# Mutations in a nanobody designed against an anti-sigma factor antagonist

The starting design is a nanobody modelled against the C-terminal helix of an anti-sigma factor antagonist and the proline-rich loop that follows it. All structures and changes in binding described here are computed, and none has been checked by experiment.

Target sequence: MAIIQSERDGVFIFKLDGKIIAPDVQELTDVVQNALSQANDSPKLVFDFKDVTGMDSSGLGALMKIYAAIHPLGGTIAVINVNKHVKNLIVMARLITVFRNFESEDEAIWELLNPPPESPQ

Starting nanobody: QVQLVESGGGSVQAGGSLRLSCAASGVPFSYYNNGWFRQAPGKQREFVAAISSKKDKKYYADSVKGRFTITRDNAKNTMYLQMDSLKPEDTAVYYCNARVGDPANRRDDYWGQGTQVTVSS

Here is the predicted structure of the unmutated complex.
Amino acid sequence: MAIIQSERDGVFIFKLDGKIIAPDVQELTDVVQNALSQANDSPKLVFDFKDVTGMDSSGLGALMKIYAAIHPLGGTIAVINVNKHVKNLIVMARLITVFRNFESEDEAIWELLNPPPESPQ
Amino acid sequence: QVQLVESGGGSVQAGGSLRLSCAASGVPFSYYNNGWFRQAPGKQREFVAAISSKKDKKYYADSVKGRFTITRDNAKNTMYLQMDSLKPEDTAVYYCNARVGDPANRRDDYWGQGTQVTVSS
């Protein structure tokens, strides 16, 4: 698995290449943790799945571990370019509201910086 | 009360150009992150382009990048979408959007009524 990281408009971007399965999931969590050492409050992360060839429950678990680390800071996660298999994993785990799915990097960045309103309750 | 009115839609041959306008009343556009969305028949509304309230950062869907240009004229309280090299797949109702993105406060979403764009082959 290869990971290309960058930052755009205060949003961290992780482009993933290959299979997101054990044992490679530890590398994913380590790369993200290093990026977050320089984060302010409310870190915003985009994971780009364009070149992802496979993912299993260990890969989903790594994304959940990352979310658990940033959620107390007000952090949010978007995923882009997910294939049908990855999308089905997220949906079956009932995590579609946790991992917001977008069609492009630009849309993901904009939506993380400008979230739609919550419903009045 | 915020009102958004789109104009500039119409019919054009493939390869042609159109310029959409979105005029705002009620509050200055400079308070909002602004966007264009579109909806083709039988499809969900999709992101097209956005411009931030600060520094005029611009965001584009991958399908329109390099062909569409978003601008905003705060003195005229108007946002524009220049659409060049139009394709039949750009046929949709185009909506302008204004979103207040303060996470500690209100996150209002305002939408125009839409303007039809039709691109014939």

Residues are numbered sequentially along each chain, without an antibody numbering scheme. The binder's Phe47 (framework), Ala50 and Tyr59 (both CDR2) gather around the target's helical Trp110. Binder Tyr60 and Lys65 make polar contacts with target Asp106, and binder Asp62 rests against target Ser104. From CDR3, Arg99 forms a salt bridge with target Glu111 and a hydrogen bond to the backbone of Asn114, while Arg107 and Asp109 lie against target Pro117. This design is the first lead.

## Trial 1: Positions 33 and 109

With tryptophan in place of Asn33 (CDR1) and valine in place of Asp109 (CDR3), the nanobody scores below the current lead. Asn33 hydrogen-bonds to target Asn114, whereas the tryptophan spreads over Trp110, Leu113 and Asn114 without that bond. Valine keeps the contact with target Pro117, but binder Arg99 loses touch with Pro116. The bulky ring or the missing acidic group may unsettle CDR3. Neither mutation is kept.

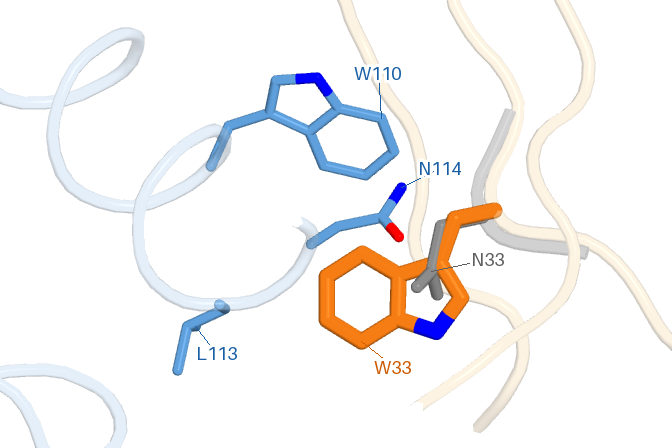
Tryptophan in place of Asn33 near target Trp110, Leu113 and Asn114, with the old side chain gray, the new one orange and target residues blue. In every panel, a dashed line is a polar contact in that particular model; the text follows the consensus of the predictions, so the two can differ.

## Trial 2: Positions 57 and 107

Isoleucine in place of Lys57 (CDR2), together with lysine in place of Arg107 (CDR3), is expected to enhance affinity. Isoleucine still lies against target Asp9 but gives up the salt bridge, and Lys107 only grazes target Pro117. These thinner contacts do not explain the gain, though they suggest that the salt bridge is dispensable. Both mutations enter the current lead.

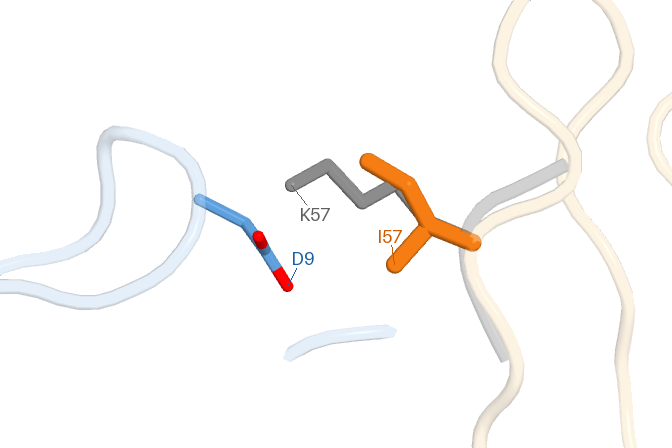
Isoleucine in place of Lys57 beside target Asp9.

## Trial 3: Positions 33, 50, 52 and 57

This variant has arginine in place of Asn33, lysine in place of Ala50, proline in place of Ser52 and asparagine in place of Ile57. It falls far behind in the prediction, with no reliable binding orientation. In the current lead, the first three positions all border target Trp110, and Ile57 meets Asp9. Long, charged side chains may crowd the tryptophan, and proline could distort CDR2, but the effects cannot be separated. The lead is unchanged.

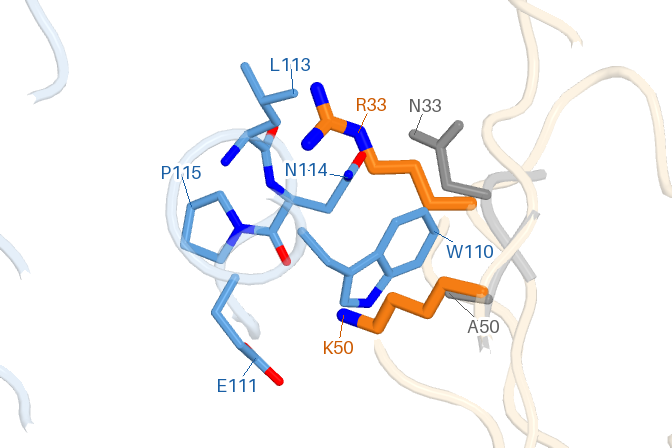
Arginine in place of Asn33 and lysine in place of Ala50, overlaid on the earlier pose near target Trp110, Glu111 and Asn114.

## Trial 4: Positions 52 and 59

Aspartate in place of Ser52 and methionine in place of Tyr59, both in CDR2, are predicted to be severely damaging as a pair. The variant cannot be placed on the target with confidence. Tyr59 ordinarily hydrogen-bonds to target Asp9 and covers Asp106, Ile109 and Trp110; methionine has neither its hydroxyl nor its flat ring. Aspartate also brings negative charge toward an acidic helix. Both are discarded.

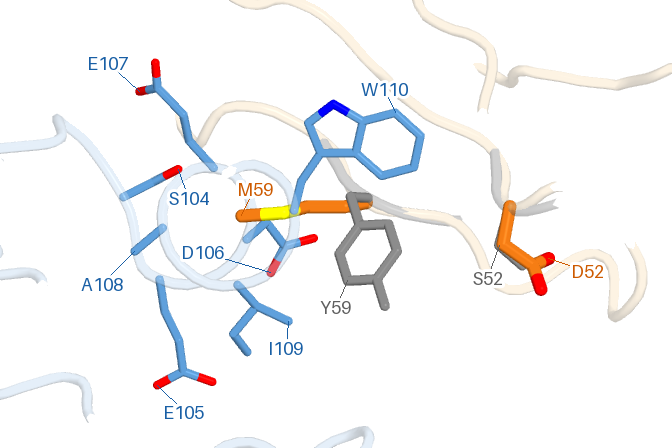
Methionine in place of Tyr59 and aspartate in place of Ser52, overlaid on the earlier pose near target Asp106, Ile109 and Trp110.

## Trial 5: Positions 59 and 106

A design with phenylalanine in place of Tyr59 and tyrosine in place of Arg106 (CDR3) scores far below the current lead, and its placement is uncertain. Phenylalanine preserves the ring but cannot hydrogen-bond to target Asp9. In the lead, binder Arg106 runs along target Asn114, Pro116 and Pro117 and hydrogen-bonds to the backbone of Pro115. Either substitution could be responsible, and neither is retained.

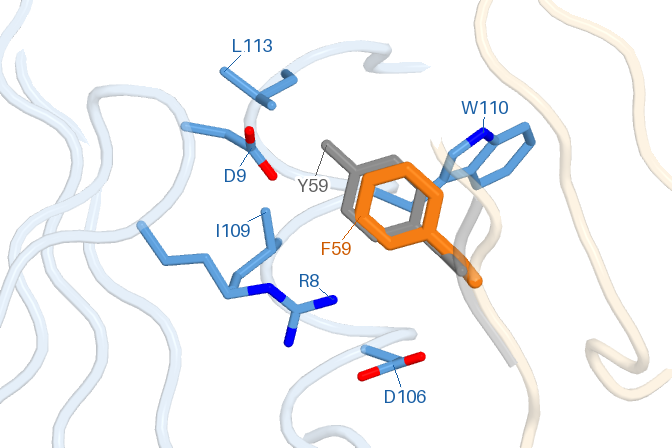
Phenylalanine in place of Tyr59 among target Asp9, Asp106, Ile109 and Trp110.

## Trial 6: Positions 59 and 107

Lysine in place of Tyr59, with isoleucine in place of Lys107, is expected to reduce affinity sharply. No dependable pose emerges. Lys107 has only marginal contact with target Pro117, so the tyrosine is the likelier loss. A positive charge might seem suited to target Asp9 and Asp106, but a flexible chain is a poor substitute for a ring against Ile109 and Trp110. The current lead stands.

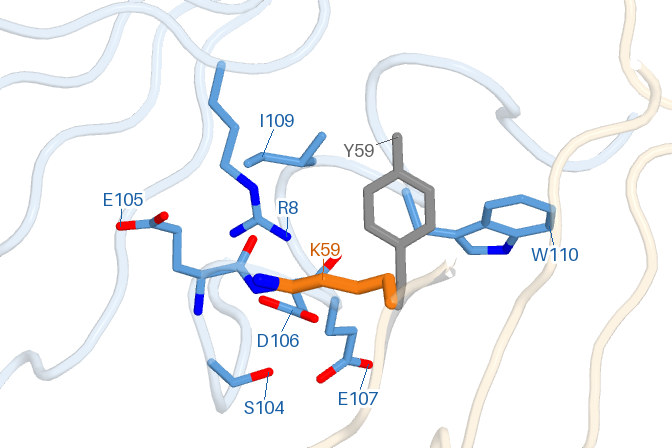
Lysine in place of Tyr59, overlaid on the earlier pose near target Asp106, Ile109 and Trp110.

## Trial 7: Positions 59 and 107

Arginine in place of Tyr59 and tryptophan in place of Lys107 put the design far behind in the prediction, again without a trustworthy pose. Arginine has a planar tip that donates hydrogen bonds, yet it probably cannot reproduce the tyrosine's fit between target Asp9 and the helix. Any effect of tryptophan near target Pro117 remains unresolved. Both mutations are dropped.

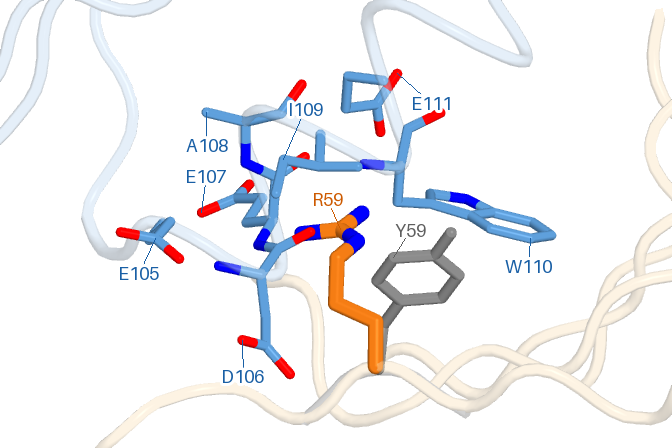
Arginine in place of Tyr59, overlaid on the earlier pose near target Asp106, Ile109 and Trp110.

## Trial 8: Positions 50 and 58

With tryptophan in place of Ala50 and glutamine in place of Lys58, both in CDR2, the variant scores far below the current lead. Its position on the target is poorly defined. Lys58 only brushes target Arg8 and Asp106, whereas the methyl group of Ala50 sits directly against Trp110. Since lysine at position 50 also accompanies a steep decline, limited space there is a reasonable inference. The lead stays as it is.

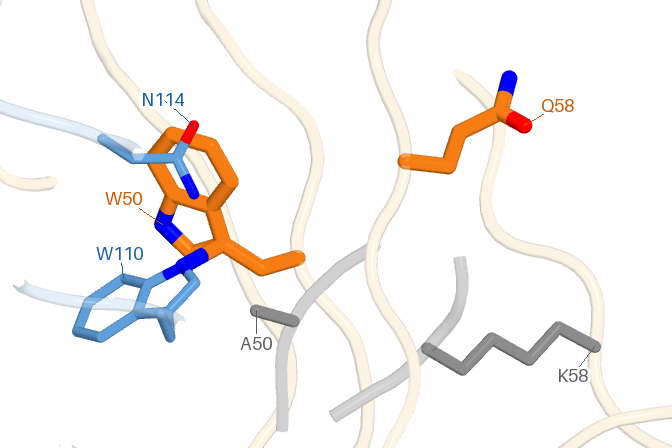
The variant with tryptophan in place of Ala50 and glutamine in place of Lys58, shown at target Trp110 and Asn114.

## Trial 9: Positions 33, 59, 106 and 109

Here the nanobody carries threonine in place of Asn33, phenylalanine in place of Tyr59, tyrosine in place of Arg106 and glutamate in place of Asp109. The set is predicted to be highly damaging and yields no credible pose. It repeats the pair from trial 5, which removes the side chains that hydrogen-bond to target Asp9 and Pro115. The additions near target Asn114 and Pro117 do not compensate, and their own effects are obscured. None is adopted.

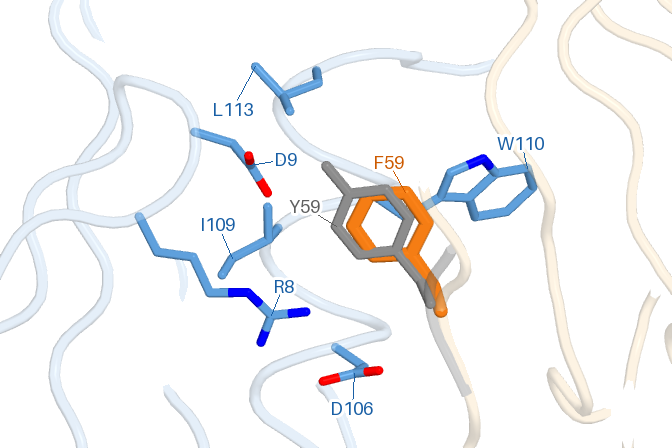
Phenylalanine in place of Tyr59, with target Arg8, Asp9, Ile109 and Trp110 nearby.

## Trial 10: Positions 59 and 107

Combining methionine in place of Tyr59 with isoleucine in place of Lys107 is expected to reduce affinity greatly. The binding orientation is again unresolved. Methionine now accompanies a large decline even with Ser52 intact, which points toward the loss of the tyrosine's contacts with target Asp9 and the helix, although Ile107 may contribute. The current lead is retained.

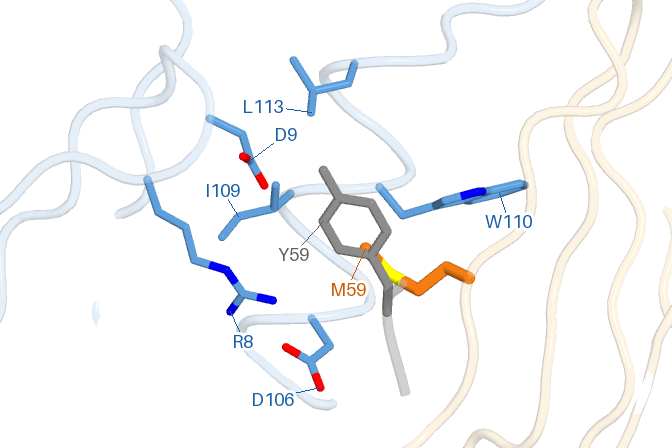
Methionine in place of Tyr59 among target Asp9, Asp106, Ile109 and Trp110.

## Trial 11: Positions 51 and 57

Leucine in place of Ile51 and phenylalanine in place of Ile57, both in CDR2, score far below the current lead. Position 51 skims target Trp110 before and after, and position 57 stays against Asp9, so the contacts do not account for the drop. Replacing β-branched residues might alter the shape of CDR2, but that is conjecture. Neither change is kept.

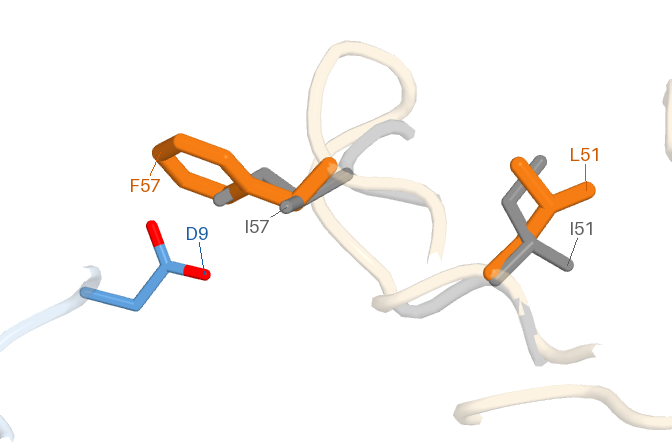
The variant with phenylalanine in place of Ile57 and leucine in place of Ile51, shown at target Asp9.

## Trial 12: Positions 33 and 109

Glycine in place of Asn33, paired with glutamate in place of Asp109, comes out ahead in the prediction. Glycine gives up the hydrogen bond to target Asn114 and retains only faint contact with it and Trp110. Glutamate stays against target Pro117, while binder Pro103 loses contact with Pro115. No new contact explains the gain, but the contrast with trial 1 suggests a preference for less bulk at binder position 33, an acidic residue at 109, or both. This variant becomes the current lead.

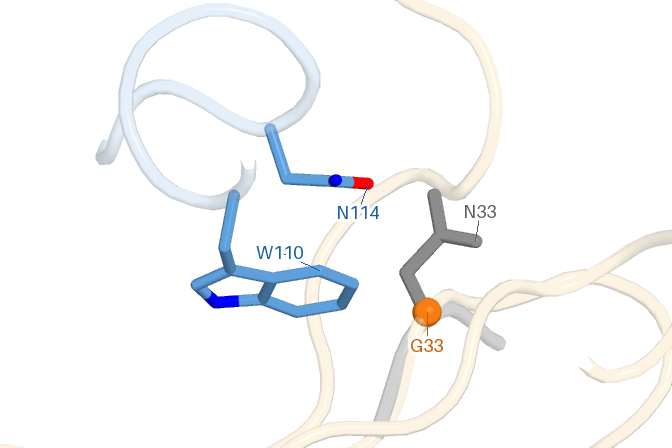
Glycine in place of Asn33 beside target Trp110 and Asn114.

## Trial 13: Positions 34 and 59

Aspartate in place of Asn34 (CDR1) and isoleucine in place of Tyr59 are together predicted to be very damaging, leaving the pose in doubt. Asn34 lies at the fringe of target Trp110. Isoleucine is hydrophobic but is shorter than tyrosine and cannot hydrogen-bond to target Asp9, so position 59 is the more probable cause, though the added charge may also matter. The current lead is unchanged.

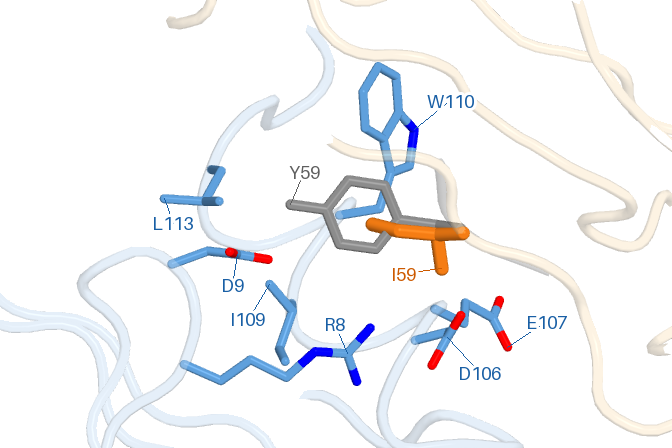
Isoleucine in place of Tyr59, overlaid on the earlier pose near target Asp9, Ile109 and Trp110.

## Trial 14: Positions 107 and 108

Arginine in place of Lys107 and tyrosine in place of Asp108, both in CDR3, are predicted to be tolerated, scoring about level with the current lead. Lysine in this lead rests on target Pro117, and arginine reaches Pro115 as well. Tyrosine just meets Pro117, where Asp108 has no consistent target contact. The extra contact brings no clear net benefit, and the pair is not carried forward.

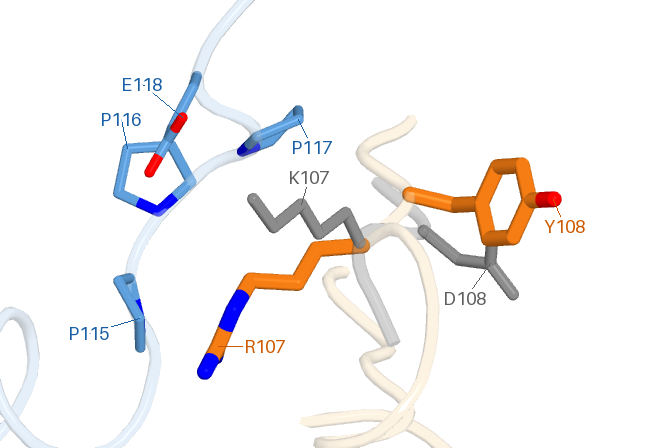
Arginine in place of Lys107 and tyrosine in place of Asp108 near target Pro115, Pro116 and Pro117.

## Trial 15: Positions 34, 52, 101 and 107

This variant has valine in place of Asn34, threonine in place of Ser52, threonine in place of Gly101 (CDR3) and arginine in place of Lys107. The combination is predicted to be advantageous. Thr52 settles against target Trp110, which serine only grazes, and Arg107 again spans Pro115 and Pro117. Val34 stays peripheral to Trp110, and position 101 has no lasting target contact in either form. The added methyl group at position 52 is a plausible contributor, but no mutation is isolated. All four are kept.

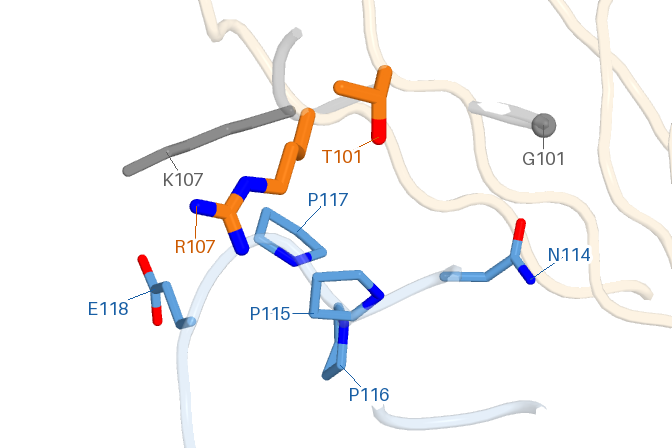
Arginine in place of Lys107 and threonine in place of Gly101 near the target loop from Asn114 to Glu118.

## The final design

The trial 15 variant is the best overall, scoring far above the starting design with a confidently predicted interface. It carries Gly33, Val34, Thr52, Ile57, Thr101 and Glu109, and position 107 has returned to its original arginine.

Final nanobody: QVQLVESGGGSVQAGGSLRLSCAASGVPFSYYGVGWFRQAPGKQREFVAAITSKKDIKYYADSVKGRFTITRDNAKNTMYLQMDSLKPEDTAVYYCNARVTDPANRRDEYWGQGTQVTVSS

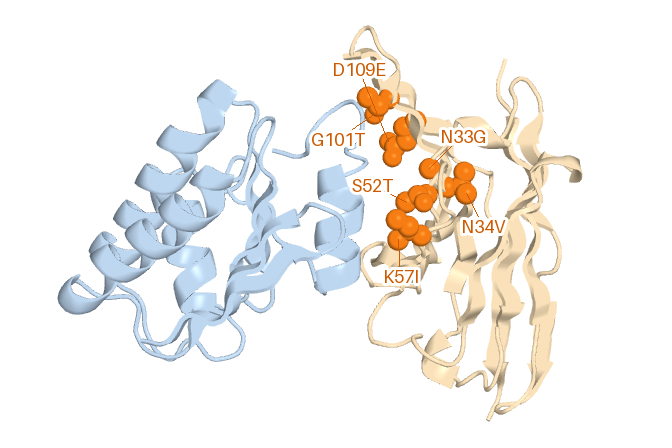
The final complex, with the target pale blue, the binder pale orange and the side chains that differ from the start as orange spheres.

## What the target wants from a binder

The predictions favor a close fit around target Trp110, supplied by the binder's aromatic Phe47, small Ala50, compact Thr52 and Tyr59. The tyrosine appears especially well suited, since its ring covers the helix while its hydroxyl can reach target Asp9. Every variant replacing it fares far worse, although each also carries another mutation.

The favored design complements the acidic helix with binder Lys65 at target Asp106 and Arg99 at Glu111. The Tyr60 backbone also hydrogen-bonds to Asp106, and binder Asp62 meets Ser104. Along the target's proline-rich loop, Arg99, Arg107 and Glu109 provide long side chains for contact, with lysine also accepted at binder position 107.

The predictions argue against replacing Tyr59, placing large side chains at binder positions 33 or 50, or combining Leu51 with Phe57. Changing binder Arg106 also warrants caution, though it is only tested alongside a change at Tyr59. Polar contacts are not all equally valuable: designs without the Lys57 salt bridge or the Asn33 hydrogen bond come out ahead in the prediction.